Researcher: The target is a RES domain-containing protein from Pseudomonadota, possibly just one domain of it: MEVRNTQQRLEVAAIHRWSVAQVRLGLLEESPNWDADSPWHNSRFRDPASGQAWVVYVADHAWSGEVRLLDGRAPG

The starting binder is an antibody Fv: VH: QVQLVQSGAEVKKPGSSVKVSCKASGGSFSNSLVSWVRQAPGQGLEWMGGINPSDGYTNYAQKFQGRVTITADESSAYMELSSLRSEDTAVYYCATGDGSYSGGAQIYWGQGTLVTVSS VL: DIQMTQSPSTLSASVGDRVTITCRASQNIKNRLAWYQQKPGKAPNLLIYKASTLQTGVPSRFSGSGSGTEFTLTISSLQPDDLATYYCQQAYDLYTFGQGTKVEVK

Modelled complex:
């Protein structure tokens, strides 16, 4: 799956489900509550083979959520 | 940056329906919920429901489930309340946020629409 | 439903007084708590979001604190312009407003 920056609810949900599935297979690392100051539930995912990382902010009633590709900087 | 302009006051009979509109002026709705909030005379604020206009995702307060319908297009949102009773007399507000910044807080508010339900 | 209990219902204070309004949630809502000011005949105006973040343009005498289940709005030095009703609102699971606190100036 291609992971990219998005705030589209269905795309955020698809990337999140895929990321969680890859963690269960041992293919990605997950850091829950990575952005501790955020009001949104979130996790960082990292591909140890490529070093690519991204954060998912989970959608809820008030917001579509977000997937943000990380460049090694702290959140927020 | 966005102004919310609501439709004018309404006088309705019990048992009828009312549809209030909310238009984004000077922009369009952000990627956040547009809420409908009412306030009966001398009473507090009561959240009714909302819609995210970008994807149509809609939620209602349990109290209004079955009586309220909220819809939207790119620049307008609508709230329809059916089976009106005298206790539905209130000012109805639309309100919205600015995406991820506010944790769901409502930043922009319409001017309010008085709906009076009387026989 | 998350219940929001706000206290006091009515508060009377003199200009210059420190005013404290509290809001208690029936369950943990993290920091998803907002405070609004409403003057008669006007729409509510956002003061504080994320429990403690001051909205742009709001005077610095307003501050918010708390997380989880207990939250406080403080006005450090009450001004005549602060005569209003104040509402808390949770945004964690849908939305619920507190009952409101009417602030009167002696």
């Amino acid at each position: 799956m291609e992971v990219r920056n998005t705030q589209q609810r269905l795309e955020v949900a698809a990337i999140h489900r895929w990321s969680v599935a890859q963690v269960r297979l041992g293919l990605l690392e997950e850091s829950p509550n990575w952005d501790a100051d955020s009001p949104w539930h979130n996790s960082r995912f990292r591909d140890p083979a490529s070093g690519q990382a991204w954060v998912v902010y989970v959608a809820d009633h008030a917001w579509s959520g977000e997937v943000r590709l990380l460049d090694g900087r702290a959140p927020g | 940056q966005v102004q919310l302009v609501q439709s004018g006051a309404e006088v309705k009979k019990p048992g009828s329906s009312v549809k209030v509109s909310c238009k984004a002026s000077g922009g369009s709705f952000s990627n956040s919920l547009v809420s409908w909030v009412r306030q009966a005379p001398g009473q507090g604020l009561e959240w009714m429901g909302g819609i995210n206009p970008s994807d149509g995702y809609t939620n209602y307060a349990q109290k209004f489930q079955g009586r309220v319908t909220i819809t939207a297009d790119e620049s307008s949102a609508y709230m329809e309340l059916s089976s009106l009773r005298s206790e539905d007399t209130a000012v109805y507000y639309c309100a919205t946020g600015d995406g991820s910044y506010s944790g769901g807080a409502q930043i922009y508010w319409g001017q309010g629409t008085l709906v009076t339900v009387s026989s | 439903d998350i219940q929001m209990t706000q206290s006091p219902s009515t508060l009377s204070a003199s200009v210059g007084d420190r005013v404290t309004i509290t809001c208690r949630a029936s369950q943990n809502i993290k920091n998803r708590l907002a405070w609004y000011q409403q003057k008669p005949g006007k729409a509510p105006n956002l003061l504080i979001y994320k429990a403690s973040t001051l909205q742009t343009g709001v005077p610095s005498r307003f501050s918010g604190s708390g997380s989880g289940t207990e939250f406080t709005l403080t006005i450090s030095s009450l001004q005549p312009d602060d005569l209003a009703t104040y509402y808390c609102q949770q945004a964690y699971d849908l939305y619920t407003f507190g009952q409101g606190t009417k602030v009167e100036v002696k």

Where do they meet?

Modeller: Mainly at two target loops, one around P39 and W40, the other from D60 to S64, along with Q7 and the helical residue R9. Target residues have no prefix, while H: and L: mark the antibody's heavy and light chains, each numbered sequentially. All structures and binding changes here are computational predictions, not observations.

Researcher: What does L:A91S, in CDR-L3, do?

Modeller: The variant is predicted to bind more tightly and becomes the best design so far. Serine keeps alanine's backbone hydrogen bond to target H61. It adds a hydroxyl with little bulk, but no new contact explains the gain.

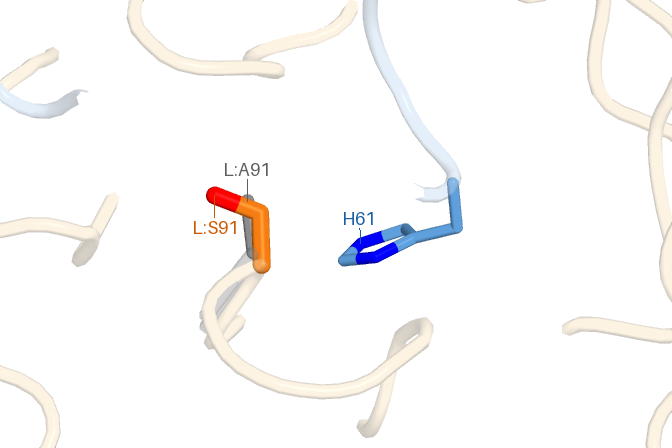
L:A91S beside target H61, with the old side chain gray, the new one orange and the target blue. Here and below, any dashes link polar atoms that lie close in one sampled model; only those that persist from model to model count as bonds in the text.

Researcher: And L:R32Y in CDR-L1 together with L:Y95Q in CDR-L3?

Modeller: That is a large predicted loss. L:R32 lies against target P39 and W40, hydrogen-bonds to the P39 backbone and forms a salt bridge with D60, while L:Y95 rests on H61. The variant cannot be placed reliably on the target, so its contacts are unknown, and this pair alone cannot show which mutation is responsible.

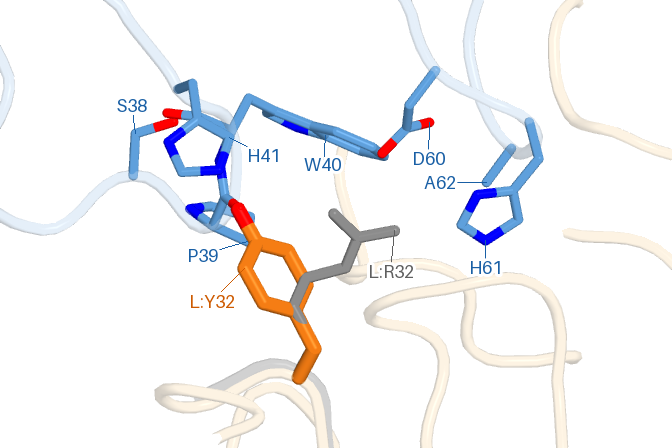
L:R32Y, with the variant laid onto the earlier design's pose, near target P39, W40, D60 and H61.

Researcher: How does L:Y92W, in CDR-L3, fare?

Modeller: Predicted binding is about the same, so tyrosine stays. Here tyrosine only grazes target H41 and H61, whereas the larger tryptophan ring settles against H41. That closer contact brings no clear benefit.

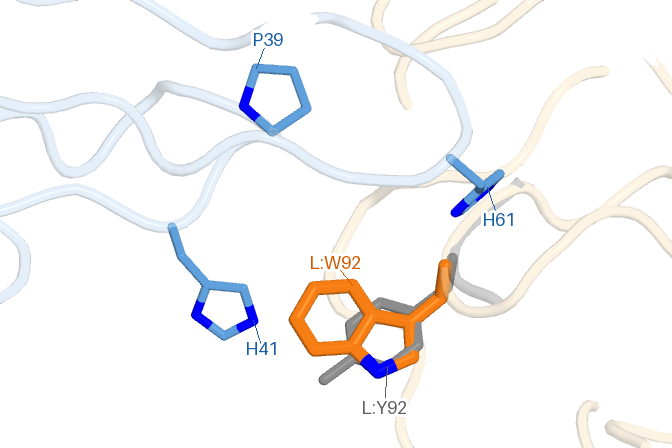
L:Y92W with target P39, H41 and H61.

Researcher: What about H:G103R, in CDR-H3?

Modeller: By the model, it is far less likely to bind. Glycine sits at the edge of target P39 and W40, and with arginine no dependable binding arrangement emerges. A long, charged side chain may not fit there, or the loop may need glycine's backbone freedom.

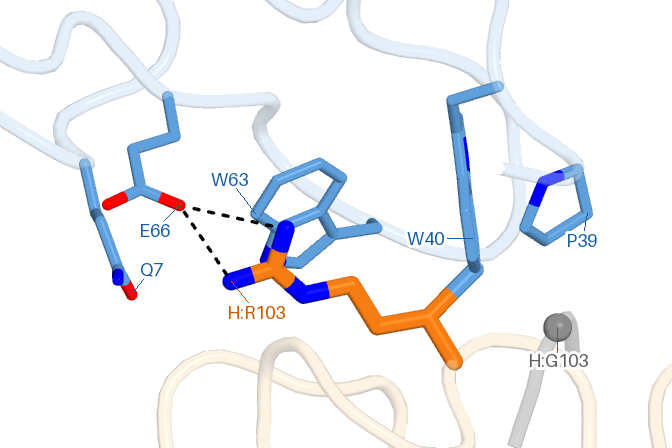
H:G103R with target Q7, P39, W40, W63 and E66.

Researcher: What happens with H:S100K and H:S102F, in the same loop?

Modeller: The pair gives a predicted gain, and both join L:A91S in the best design so far. Lysine retains serine's backbone hydrogen bond to target W40 and its contact with W63, and adds a salt bridge to E66, though it also approaches the positively charged R68. Neither serine nor phenylalanine at H:102 contacts the target consistently. The salt bridge is a plausible cause, but this variant does not separate the mutations.

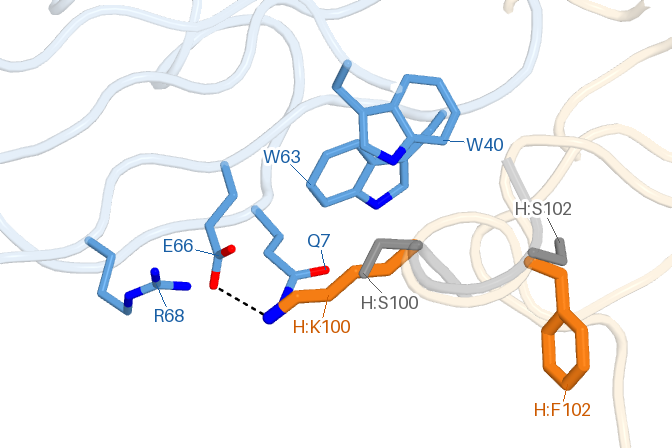
H:S100K and H:S102F with target Q7, W40, W63, E66 and R68.

Researcher: And H:G103L on that design?

Modeller: It is predicted to bind much more weakly. Leucine presses on target P39 and W40, which glycine only brushes, and L:K30 gains contact with P39. But hydrogen bonds disappear between H:N31 and target S64, the H:K100 backbone and W40, and L:N31 and the D37 backbone. Making room for leucine seems to disturb the surrounding interface.

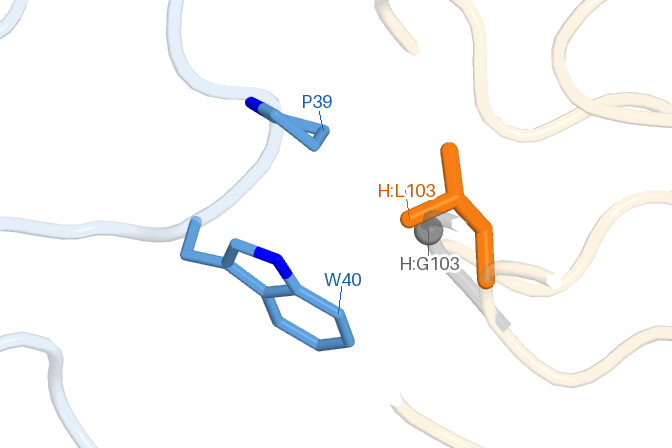
H:G103L with target P39 and W40.

Researcher: What comes of combining L:Y92L and L:Y95W?

Modeller: A poorer predicted binder. In the best design so far, L:Y92 lies against target H41 and hydrogen-bonds to it. Leucine has neither ring nor hydroxyl and only skims H41, D60 and H61. Tryptophan at L:95 keeps contact with H61 and extends to A62. Losing the hold on H41 may outweigh that addition, although either mutation could be at fault.

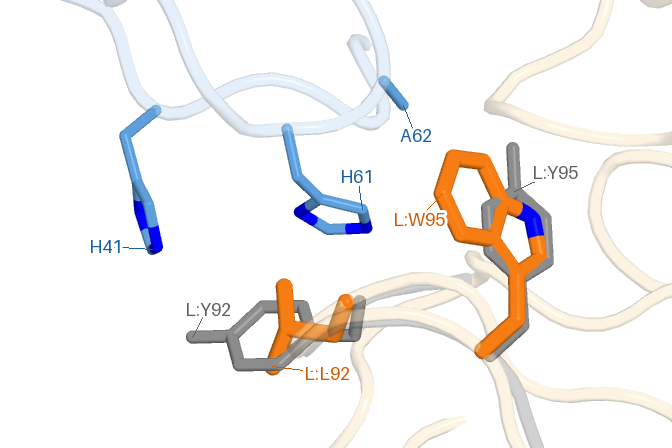
L:Y92L and L:Y95W with target H41, H61 and A62.

Researcher: How about H:D55L, in CDR-H2, with L:R32Y?

Modeller: This variant is much less likely to bind, by the model. It removes the charges behind the salt bridges from H:D55 to target R9 and from L:R32 to target D60. No trustworthy complex is predicted, and the effect of H:D55L itself remains unknown.

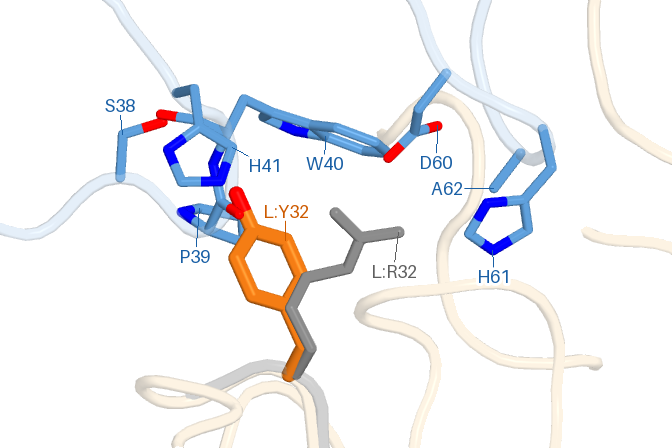
L:R32Y near target P39, W40 and D60, with the variant superimposed on the earlier design's pose.

Researcher: And L:R32Y alone?

Modeller: It is a large predicted loss by itself. Again the antibody has no reliable placement, so this mutation could account for both earlier losses that include it. Tyrosine could in principle stack on target P39 or W40, but it cannot supply a positive charge for D60. Arginine probably suits this spot because it combines that charge with a flat surface and hydrogen-bond donors for the P39 backbone.

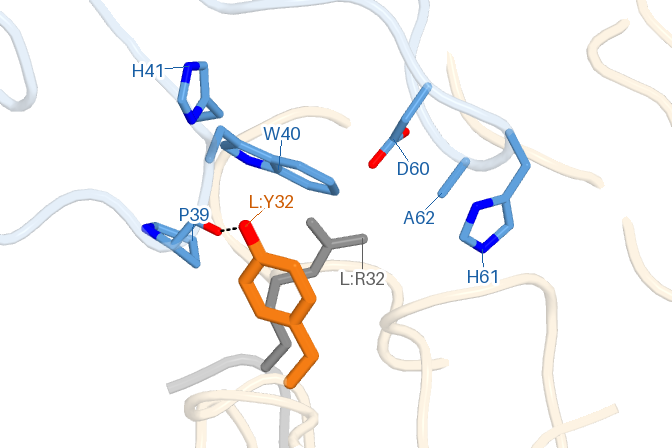
L:R32Y with target P39, W40, H41, D60, H61 and A62.

Researcher: What does L:S91T do?

Modeller: The variant is predicted to bind far more weakly. Serine's backbone hydrogen bond to target H61 goes, and threonine makes no lasting contact in its place. L:N31 also loses its bond to the target D37 backbone. Threonine adds just a methyl group, but branching so near the backbone may shift the loop.

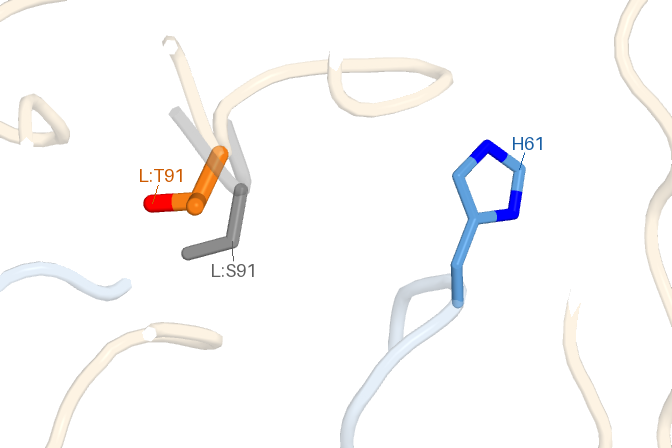
L:S91T with target H61.

Researcher: What about H:K100G with L:Y95S?

Modeller: Together they give a predicted loss. Glycine keeps the backbone bond to target W40, which needs no side chain, but gives up the W63 contact and E66 salt bridge. Serine at L:95 hardly reaches H61, where tyrosine rests its ring. H:L33 gains contact with H61, while L:S91 loses its bond to it. Both mutations strip away side-chain contacts, so either may contribute.

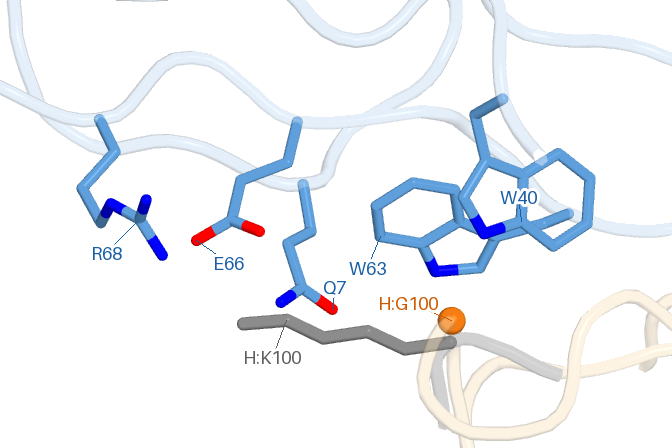
H:K100G with target Q7, W40, W63, E66 and R68.

Researcher: And H:N52Y, in CDR-H2?

Modeller: Predicted binding is essentially unchanged, and asparagine stays. It has only a glancing contact with target R9, whereas tyrosine lies against A62, W63 and S64. Meanwhile, the hydrogen bonds from the H:K100 backbone to W40 and from L:N31 to the D37 backbone vanish. These changes may cancel out.

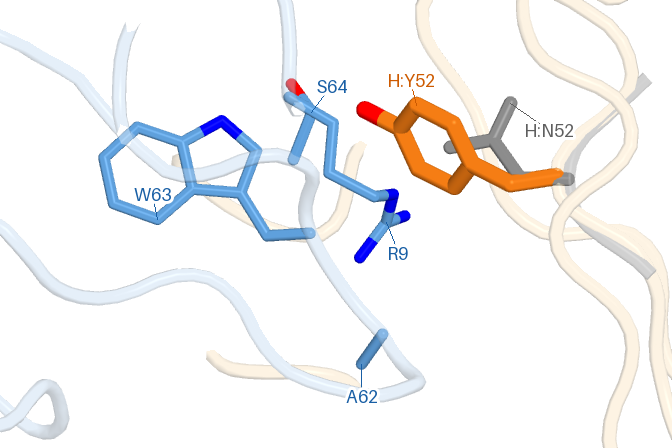
H:N52Y with target R9, A62, W63 and S64.

Researcher: How does H:I107P, in CDR-H3, turn out?

Modeller: It makes a better predicted binder and is carried into the best design so far. Neither residue has a persistent contact with the target. Elsewhere, L:K30 comes against target P39, and H:K100 loses its backbone bond to W40. Proline restricts the backbone and may favor a useful loop shape, but the contacts do not settle the cause.

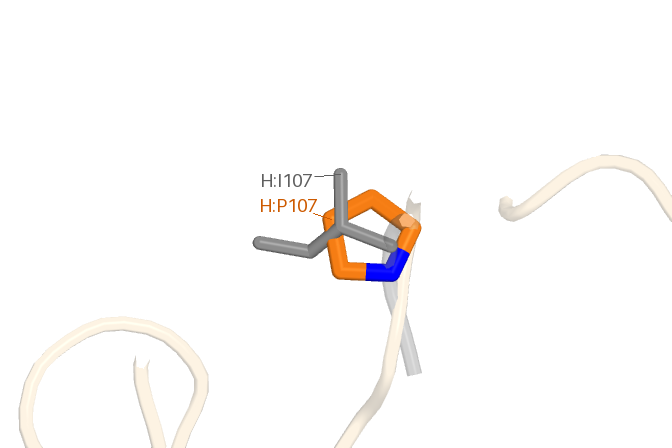
H:I107P, with no target residue close enough to be drawn.

Researcher: What is the effect of H:Y57K, in CDR-H2?

Modeller: The variant is predicted to bind more weakly. Tyrosine touches both target R9 and H61, while lysine keeps only R9. Losing the ring's contact with H61 and placing a positive charge near an arginine are both plausible costs.

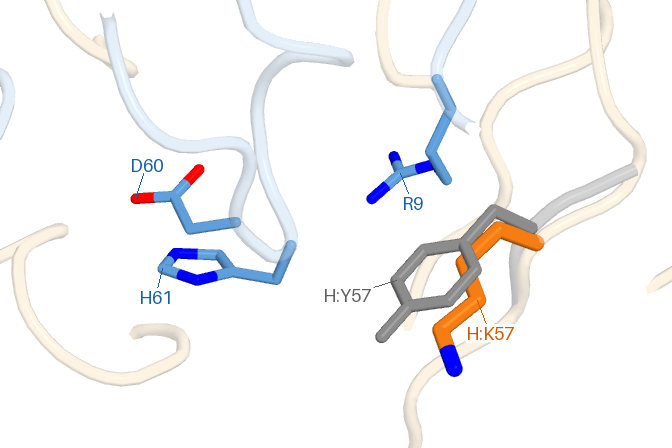
H:Y57K with target R9, D60 and H61.

Researcher: And L:S91L with L:Y95N?

Modeller: That combination is less likely to bind, by the model. Leucine loses serine's backbone bond to target H61 and only grazes D60 and H61. Asparagine trades tyrosine's ring contact with H61 for a hydrogen bond. Target P39 also loses its contact with L:K30 and its backbone bond to L:R32. The mutations' effects cannot be separated, but the loss is milder than with L:S91T, so size at L:91 may not be the whole explanation.

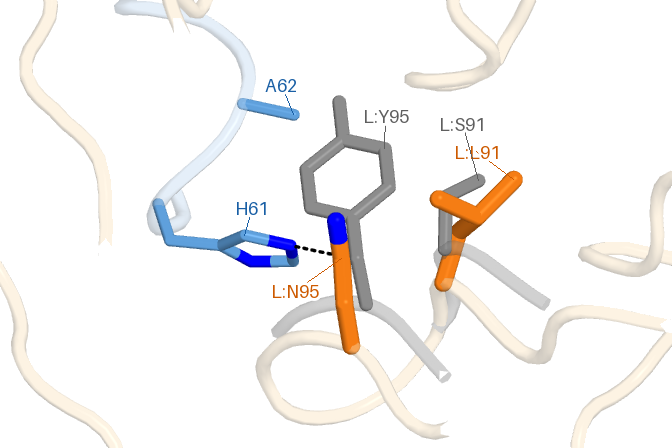
L:S91L and L:Y95N with target H61 and A62.

Researcher: What about H:G103V?

Modeller: It is a much poorer predicted binder. Valine makes fuller contact than glycine with target P39 and W40, and H:D55 gains packing against R9. However, L:N31 and L:K50 come away from P39, and L:R32 loses its bond to that backbone. With arginine and leucine also costly, the likely need is for glycine's small size or flexibility.

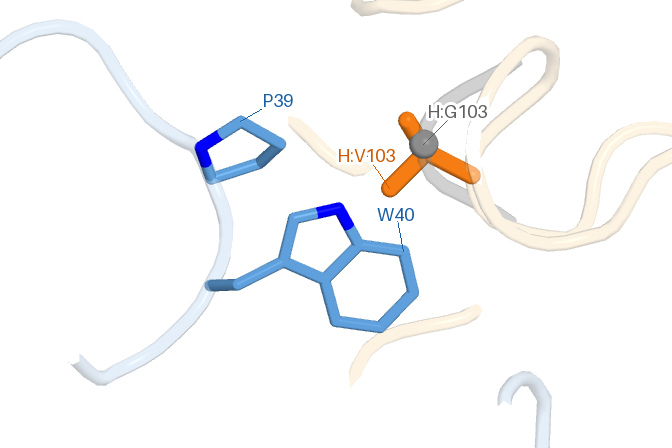
H:G103V with target P39 and W40.

Researcher: Which design is best overall?

Modeller: The one carrying L:A91S, H:S100K, H:S102F and H:I107P. It is predicted to bind much more tightly than the start, and its interface is modelled with confidence.

Its sequence is: VH: QVQLVQSGAEVKKPGSSVKVSCKASGGSFSNSLVSWVRQAPGQGLEWMGGINPSDGYTNYAQKFQGRVTITADESSAYMELSSLRSEDTAVYYCATGDGKYFGGAQPYWGQGTLVTVSS VL: DIQMTQSPSTLSASVGDRVTITCRASQNIKNRLAWYQQKPGKAPNLLIYKASTLQTGVPSRFSGSGSGTEFTLTISSLQPDDLATYYCQQSYDLYTFGQGTKVEVK

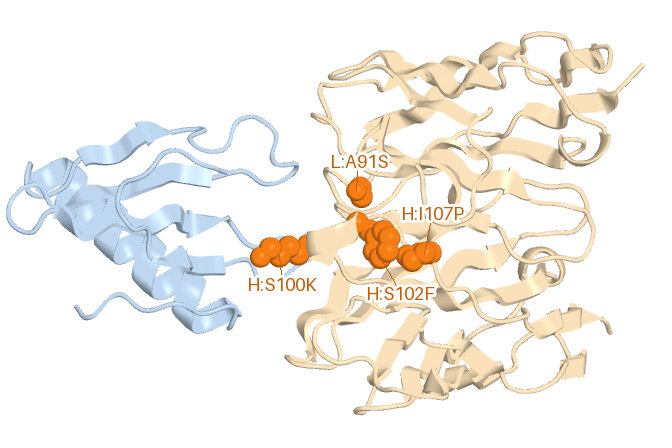
The whole final complex, with the target pale blue, the binder pale orange and side chains that differ from the start as orange spheres.

Researcher: So what does this target want from a binder?

Modeller: The predictions favor arginine at L:32, spanning target P39, W40 and D60, with L:K30, L:N31 and L:K50 gathered around P39. At target H61, they favor backbone hydrogen bonds from L:S91 and L:L94 and the rings of H:Y57 and L:Y95, though L:Y95 is never changed alone. Either tyrosine or tryptophan suits L:92, beside H41.

The favored heavy chain sets H:L33 against target A62 and pairs opposite charges, H:D55 with R9 and H:K100 with E66, although their individual worth is not isolated. Proline is preferred at H:107, away from direct contact.

The predictions argue against replacing H:G103 with a bulkier residue, and against tyrosine at L:32, threonine at L:91 and lysine at H:57. Extra local contact is not enough here: larger side chains that touch more of the target while disturbing contacts elsewhere can leave predicted binding unchanged or much weaker.